Designing an antibody Fv against a gp53-like domain

The target is a gp53-like domain-containing protein from Phascolarctobacterium faecium, and the sequence used here may be just one domain of it.

Target sequence: MVYKQWGYGNSESTQTFPIKFTNSVIGIYGSKRAINYEYTFAATSITNTNFFMSTRNAEGNSRVIACNWLAIGQ

The site is a surface of beta strands and adjoining loops. The binder is an antibody Fv, made of a heavy chain (HC) and a light chain (LC) variable domain.

Starting design: VH: QVQLVQSGAEVKKPGSSVKVSCRASGGDPNNLAISWVRQAPGQGLEWMGGIQVVFGAAHYAQKFQGRVTITADASTSTAYMELSSLRSEDTAVYYCARESYFPSPNDGEYRRALEYWGQGTLVTVSS VL: AIRMTQSPSSVSASVGDRVTITCRASQSISDELAWYQQKPGKAPKLLIYSASSLLSGVPSRFSGSGSGTDFTLTISSLQPEDFATYYCQQSYSDPYTFGPGTKVDIK

Predicted structure:
Amino acid sequence: MVYKQWGYGNSESTQTFPIKFTNSVIGIYGSKRAINYEYTFAATSITNTNFFMSTRNAEGNSRVIACNWLAIGQ
Amino acid sequence: QVQLVQSGAEVKKPGSSVKVSCRASGGDPNNLAISWVRQAPGQGLEWMGGIQVVFGAAHYAQKFQGRVTITADASTSTAYMELSSLRSEDTAVYYCARESYFPSPNDGEYRRALEYWGQGTLVTVSS
Amino acid sequence: AIRMTQSPSSVSASVGDRVTITCRASQSISDELAWYQQKPGKAPKLLIYSASSLLSGVPSRFSGSGSGTDFTLTISSLQPEDFATYYCQQSYSDPYTFGPGTKVDIK
Repeated sequence: MVYKQWGYGNSESTQTFPIKFTNSVIGIYGSKRAINYEYTFAATSITNTNFFMSTRNAEGNSRVIACNWLAIGQ
Repeated sequence: QVQLVQSGAEVKKPGSSVKVSCRASGGDPNNLAISWVRQAPGQGLEWMGGIQVVFGAAHYAQKFQGRVTITADASTSTAYMELSSLRSEDTAVYYCARESYFPSPNDGEYRRALEYWGQGTLVTVSS
Repeated sequence: AIRMTQSPSSVSASVGDRVTITCRASQSISDELAWYQQKPGKAPKLLIYSASSLLSGVPSRFSGSGSGTDFTLTISSLQPEDFATYYCQQSYSDPYTFGPGTKVDIK
């Protein structure tokens, strides 16, 4: 069974899943609200309970950006 | 009321190591980014490195790469800085500081600044 | 790493004087500059973030300006408690870097 969880938070910080995934995290996807420039989104240090949300601008510098995220897993 | 409390002063011999602790209280534990900044007597501030406490992801200024190890214990909200192969020029006050994120109305980003500081830990390296 | 410089390295001033301190970055840092005040034996204290935003509780005689590479801290009317060393610091790029400091002394 695949299920979805979501959240909102600042990048460059830990995001906690509302409910622990019991099997595996398939993917984590995020978007930045109301910014009119390019950025990259990365979810790192992924566990069944949390992940570190990181964003960088086109120059590769880390930015603290408010993001919505969606996690899909089992 | 965010607070940062550091371990006490230390006197060390050349060639040894020192480990300074910084316990954080208050604020959001999922957003606890600690920087380490040192200041030699009569000198300016020097950023050494930082860590996101919950996930333990550390990063370092190039000058300190290889001699400094920054770690954290998320269960106690404590960061540690260990400096090895001590020399007399490592005599300094070592501060921990916590980042705050400030909204930027112009582009929907946050700006970072070191709003909260520990009291400092004097490390003296002498024979 | 982004180099930060400050001018002057020190200034002697009287209570009531206007004091201006400049900070320069070796490359554009947008508005990602903070100013700190440090008194002897004390930890630094954040005054200004985002180049010009005054932290709550900091007296309005402090102001900051600038963007890109050139930044200014101004104390409009120096008070006895303002004798300290002032540092700029960029948070645009890792590693963070501080300016060398500007000492403000009693004339």

Numbering is sequential along each chain shown. Binder residues carry HC or LC, and residues without a prefix belong to the target. All structures and effects on binding are computed, so they are plausible estimates rather than measurements.

In the starting design, HC N30 makes a backbone hydrogen bond with T14, while CDR-H2 covers T14 and F52. CDR-H3 gathers around V64, and both HC E109 and LC E32 form salt bridges with R63. Each candidate is made from and compared with the template, meaning the best design so far, which is initially the starting design.

1. The mutation is LC Y92→R, and the predicted hold on the target is looser. In the template, this CDR-L3 tyrosine hydrogen-bonds to E59 and rests against R63. Arginine could in principle pair with E59, but it also brings positive charge toward R63 and removes an aromatic face. The candidate cannot be placed reliably on the target, so these explanations are inferences.

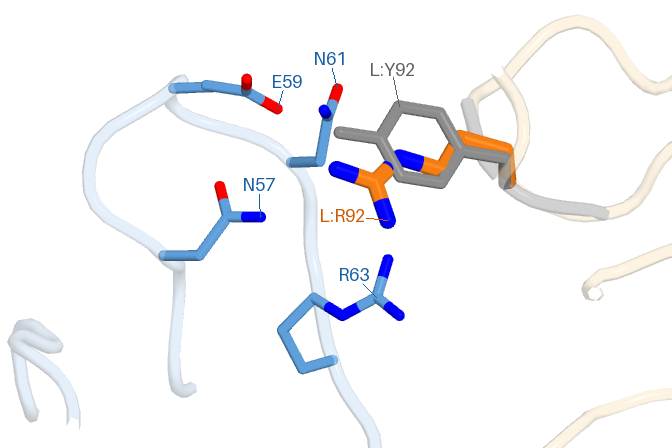
LC Y92→R is overlaid on the template pose, with the old side chain gray, the new one orange, and target residues N57, E59, N61 and R63 blue. In every panel, a dashed line is a polar contact in that particular model; the discussion ignores those that don't recur across predictions.

2. For HC R112→L, the computed strength of binding shrinks. This CDR-H3 arginine hydrogen-bonds to the backbone and side chain of S62 and lies against V64, although it is close to the like charge of R63. Leucine offers only hydrophobic contact and yields no dependable pose, suggesting that charge or polarity matters here.

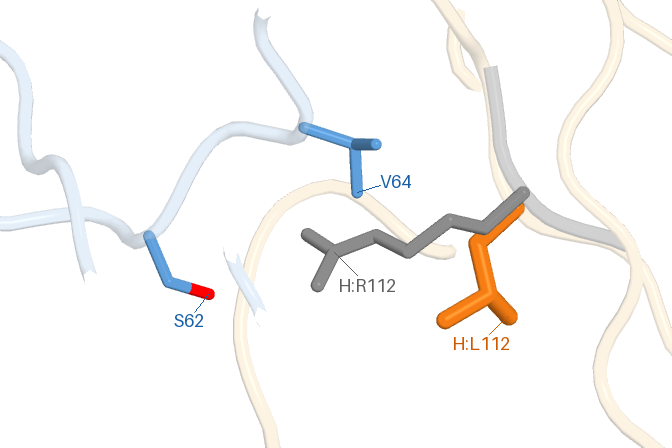
HC R112→L is overlaid on the template pose beside S62 and V64.

3. With HC D107→K, HC G108→D and LC Y92→V, predicted affinity comes out behind the template. The original HC residues, both in CDR-H3, only graze A34 and A66, respectively, whereas LC Y92 engages E59 and R63. The new binding mode is uncertain, and rearranged charges, a less flexible loop or the missing tyrosine could each be responsible.

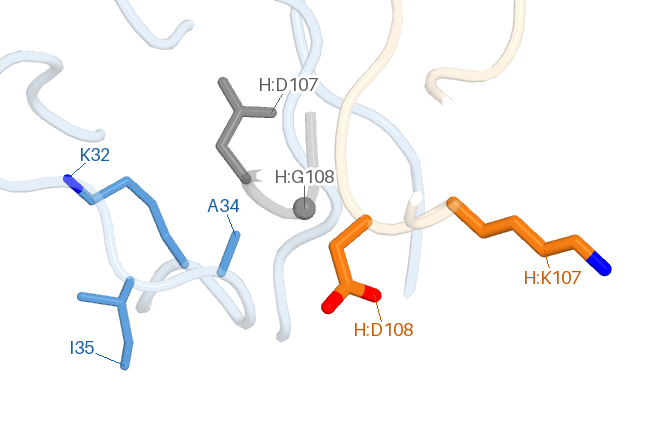
HC G108→D and HC D107→K are shown with K32, A34 and I35.

4. The mutation LC Y92→E loosens the modelled hold. Glutamate might complement R63, but it would also face the acidic E59, and no convincing complex emerges. Since both charges fare poorly here, the tyrosine's neutral aromatic ring probably suits this mixed-charge patch better.

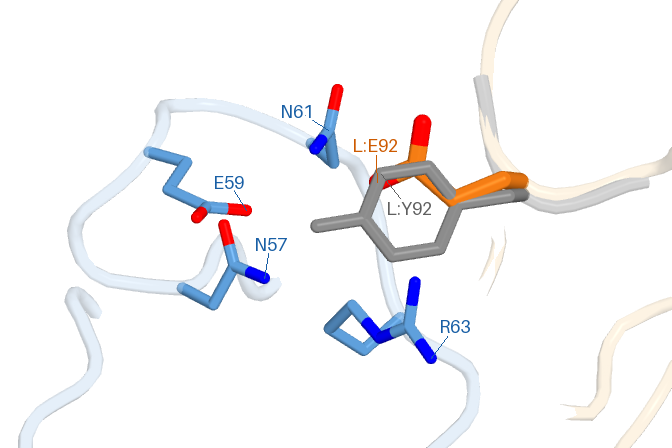
LC Y92→E is overlaid on the template pose near N57, E59, N61 and R63.

5. For HC Y101→F, HC R112→D and LC E32→Q, the expected strength of binding falls. HC Y101, in CDR-H3, touches V64 and hydrogen-bonds to the E12 backbone, and phenylalanine lacks its hydroxyl. The other mutations reverse the charge beside S62 and neutralize the CDR-L1 partner of R63. The pose is unresolved, and the three effects cannot be separated.

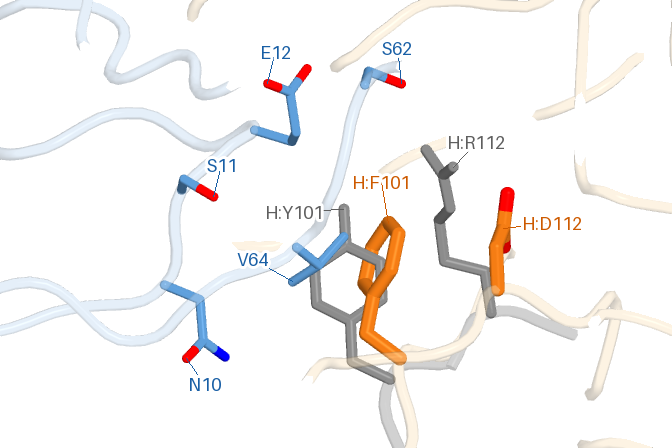
HC Y101→F and HC R112→D are overlaid on the template pose with N10, S11, E12, S62 and V64.

6. The predicted affinity of HC F55→Y comes out about even with the template. In CDR-H2, phenylalanine contacts T14, S45, F51 and F52. Tyrosine keeps only S45 and F52, while elsewhere HC E109 gains contact with Y39. Some of the original packing therefore seems dispensable. The mutation is not carried forward.

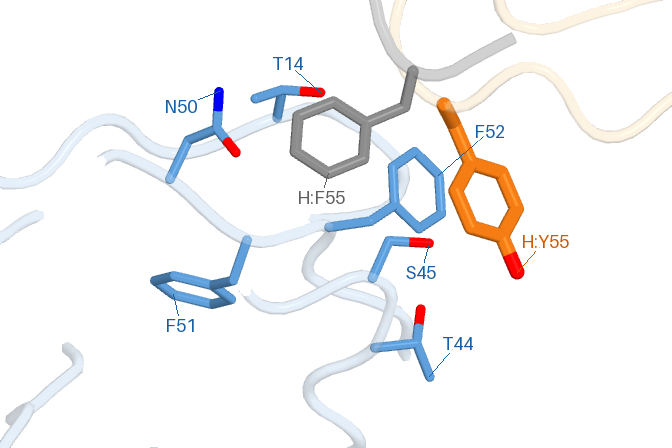
HC F55→Y is shown among T14, T44, S45, N50, F51 and F52.

7. The mutations are HC Y101→L, HC G108→Y and HC R112→N, and the computed hold is looser. Leucine cannot supply the side-chain hydrogen bond to E12, tyrosine adds bulk where glycine brushes A66, and asparagine has less reach toward S62 than arginine. Any of these could unsettle CDR-H3, but there is no trustworthy structure to show which does.

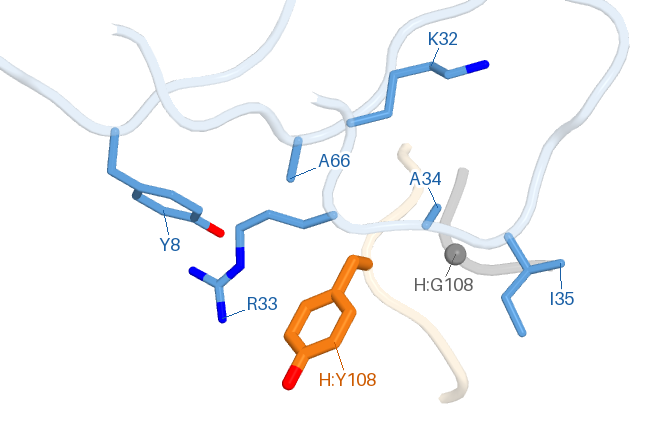
HC G108→Y is shown with Y8, K32, R33, A34, I35 and A66.

8. For HC R112→S, predicted binding weakens. Serine can form hydrogen bonds, but it is probably too short to reproduce the contacts with S62 and V64, and the candidate finds no clear placement. Taken with leucine, it suggests that this position prefers a long, positively charged side chain.

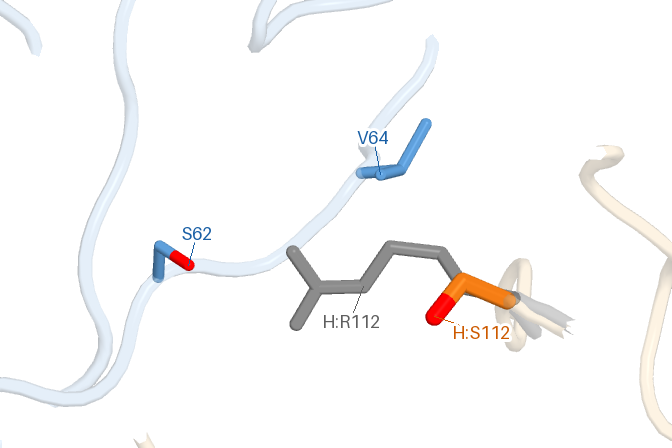
HC R112→S is overlaid on the template pose beside S62 and V64.

9. The modelled affinity of HC R111→G falls behind the template. This CDR-H3 arginine's only notable interaction with the target is an apparent repulsion from R63, yet removing it leaves the pose uncertain. The contacts do not explain the result, though glycine might make the loop too flexible.

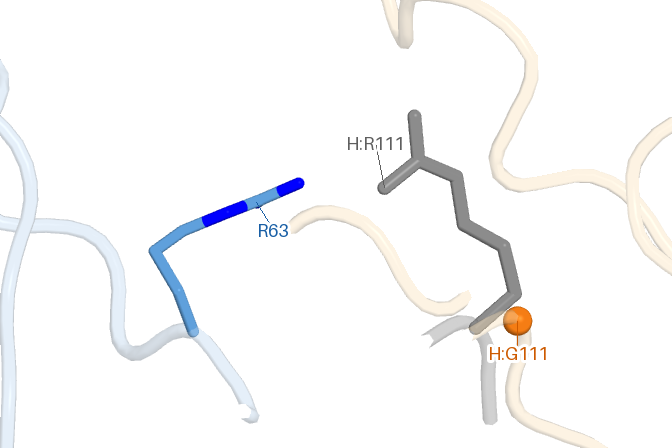
HC R111→G is overlaid on the template pose next to R63.

10. Combining HC F55→W, HC G108→T and HC R112→F makes the predicted hold looser. The candidate has a larger ring by F52, a branched residue in place of the glycine near A66, and no side chain at HC 112 able to hydrogen-bond to S62. Its contacts cannot be assigned reliably. Losing the arginine may be enough, given candidates 2 and 8, so little follows about the other mutations.

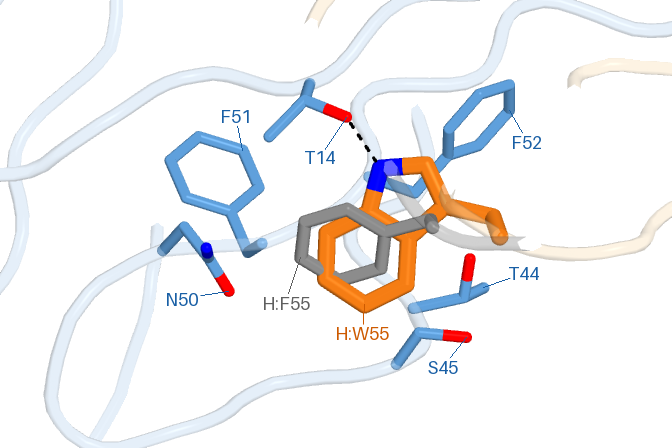
HC F55→W is shown among T14, T44, S45, N50, F51 and F52.

11. For HC F55→S, HC Y101→V and HC R112→Q, the computed strength of binding shrinks. These mutations remove the ring lying on F52, the tyrosine linking E12 and V64, and the positive charge beside S62. No credible pose results, and the loss cannot be assigned to any one of them.

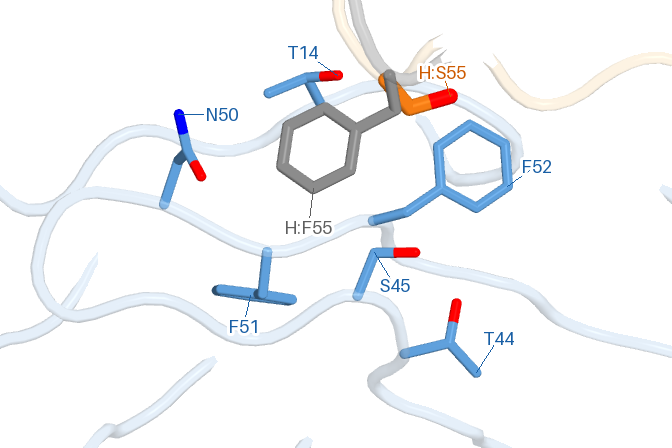
HC F55→S is overlaid on the template pose among T14, T44, S45, N50, F51 and F52.

12. The expected affinity of HC R111→Q trails the template. Glutamine removes the like charge near R63 without the flexibility of glycine, yet the complex is again poorly defined. Flexibility alone thus cannot account for both results. The arginine may help organize the binder itself, a role that target contacts would not reveal.

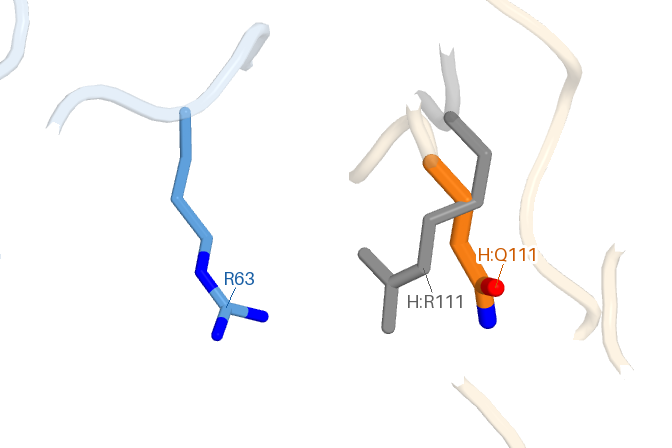
HC R111→Q is shown next to R63.

13. The mutations are HC F55→S, HC Y110→R and HC R112→K, and the predicted hold is tighter. In CDR-H3, HC Y110 lies against N10 and V64 and pairs with the V64 backbone. Arginine preserves the V64 interactions and adds hydrogen bonds to Y8 and N10, as suits a long side chain with a polar tip. HC S55 retains contact only with F52, and HC K112 has no persistent target contact, so the former bonds to S62 are dispensable in this setting. Nearby, HC D107 settles against A34 and HC G108 pairs with the R33 backbone. HC R110 is a plausible source of the gain, but its effect is not isolated. This candidate becomes the template, with all three mutations.

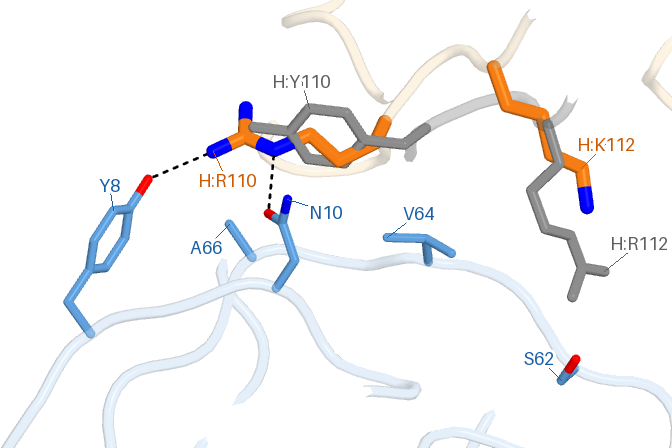
HC Y110→R and HC R112→K are shown with Y8, N10, S62, V64 and A66.

14. For HC V54→P, the modelled strength of binding grows. In the template, this CDR-H2 valine only skims T14, whereas proline sits against F52. HC Q52 leaves F52 to contact E12 and hydrogen-bond with E12 and R56, and HC N31 loses its contact with S13. Proline rings often fit well against aromatic faces, and this one may also steady the loop. The mutation joins the template.

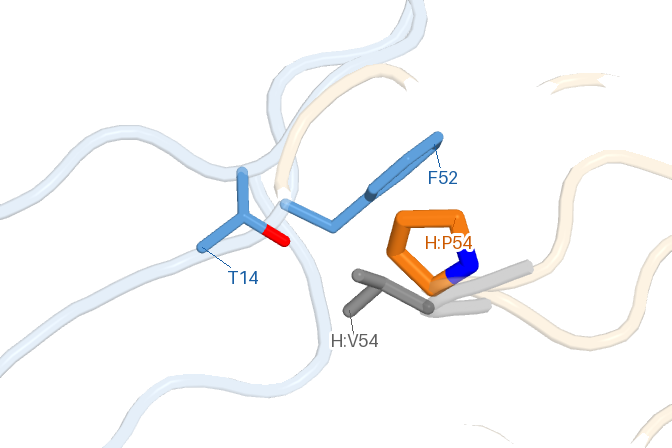
HC V54→P is shown with T14 and F52.

15. With HC N30→H, HC S55→W and HC Y101→V, predicted affinity comes out far behind the template. HC N30, in CDR-H1, touches T14 and pairs with its backbone, HC S55 meets F52, and HC Y101 covers V64. The candidate has no reliable pose. Tryptophan may crowd the neighboring proline, valine may fall short of V64, or histidine may disturb the T14 pairing.

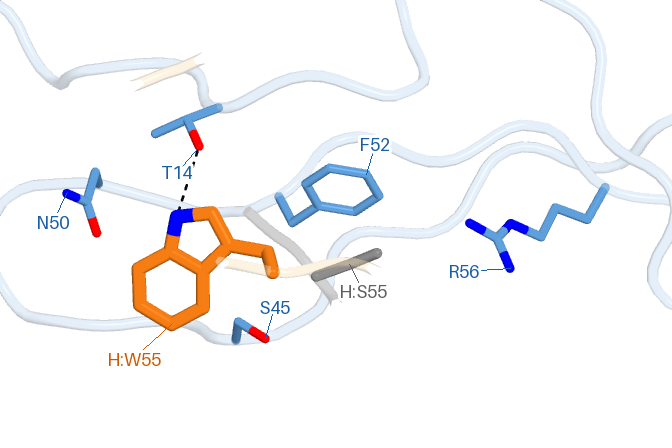
HC S55→W is shown with T14, S45, N50, F52 and R56.

16. The mutation HC D107→E leaves the computed hold neither clearly tighter nor looser. The longer acid gives up steady contact with A34. The salt bridge from HC E109 to R63 and the bond from HC R110 to Y8 also disappear, but HC R111 is no longer close to R63, and the LC D94 backbone gains a hydrogen bond to N61. These shifts may roughly cancel. The template keeps its aspartate.

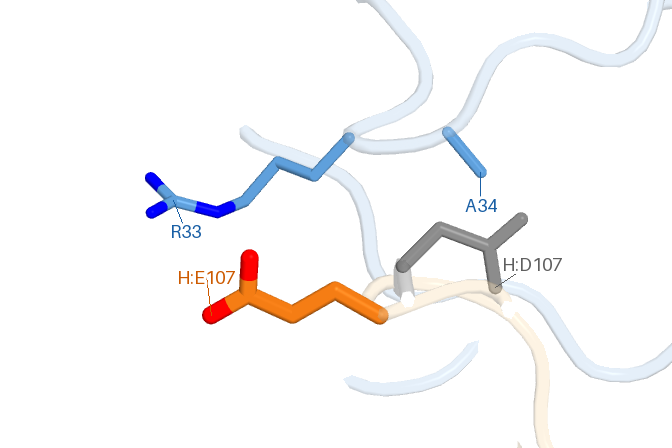
HC D107→E is shown with R33 and A34.

17. For LC P95→R, predicted binding strengthens. This CDR-L3 proline has no lasting contact with the target, whereas arginine hydrogen-bonds to N61. Its neighbor LC D94 now touches N61 and bonds to the S62 backbone, and HC E109 gains contact with A34, although HC Q52 loses its interactions with E12. The benefit may come from the new hydrogen-bond donor, from releasing the proline's constraint on the loop, or from both. The mutation is kept.

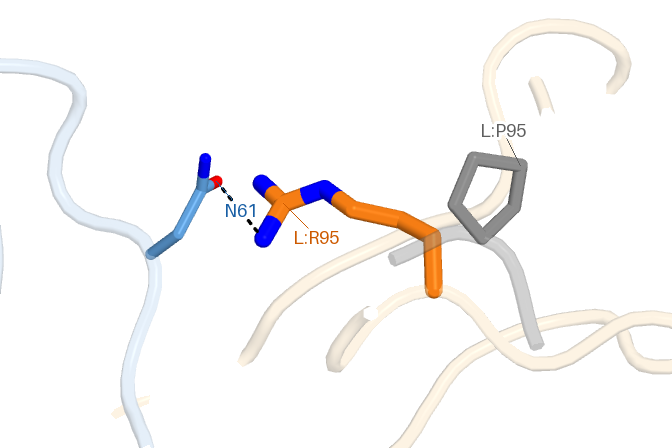
LC P95→R is shown next to N61.

The best design overall is candidate 17, which carries HC V54→P, HC F55→S, HC Y110→R, HC R112→K and LC P95→R. It is predicted to bind far better than the starting design, although its interface is modelled with only moderate confidence.

Final design: VH: QVQLVQSGAEVKKPGSSVKVSCRASGGDPNNLAISWVRQAPGQGLEWMGGIQVPSGAAHYAQKFQGRVTITADASTSTAYMELSSLRSEDTAVYYCARESYFPSPNDGERRKALEYWGQGTLVTVSS VL: AIRMTQSPSSVSASVGDRVTITCRASQSISDELAWYQQKPGKAPKLLIYSASSLLSGVPSRFSGSGSGTDFTLTISSLQPEDFATYYCQQSYSDRYTFGPGTKVDIK

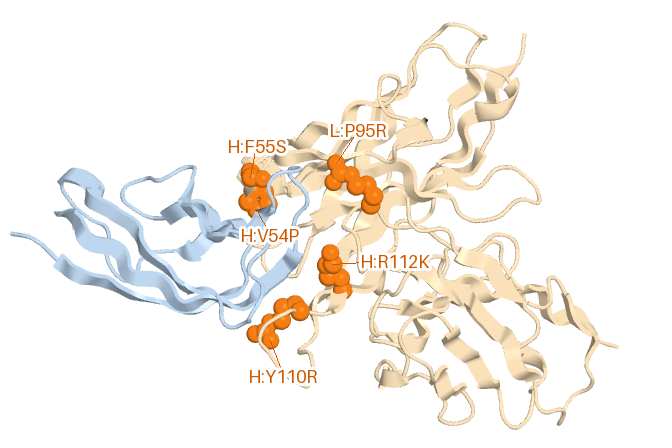
The whole final complex is shown with the target pale blue, the binder pale orange, and the side chains that differ from the start as orange spheres.

The predictions favor a binder that pairs with this target's backbone and surrounds those bonds with suitable side chains. HC N30 pairs with T14, HC G108 with R33 and A66, and HC R110 with V64. The favored CDR-H3 has a long hydrogen-bond donor at HC 110 reaching Y8 and N10, tyrosine at HC 101 against V64, and glycine at HC 108, although these positions are varied only in combinations. Acidic side chains at HC 109 and LC 32 meet the charge of R63, and either acid is tolerated at HC 107.

Around F52, the predictions favor proline at HC 54, while HC 55 needs no aromatic ring and can be as small as serine in the final setting. At the N61 and S62 loop, they favor polar partners, with arginine at LC 95 beside aspartate at LC 94.

The predictions argue against putting a charged residue in place of LC Y92, and against removing the positive charge at HC 111 or HC 112, even where it appears to repel R63. Replacements of HC Y101 or HC G108, and tryptophan at HC 55, also call for caution: they occur only in combinations predicted to bind more weakly, although their individual costs are unknown.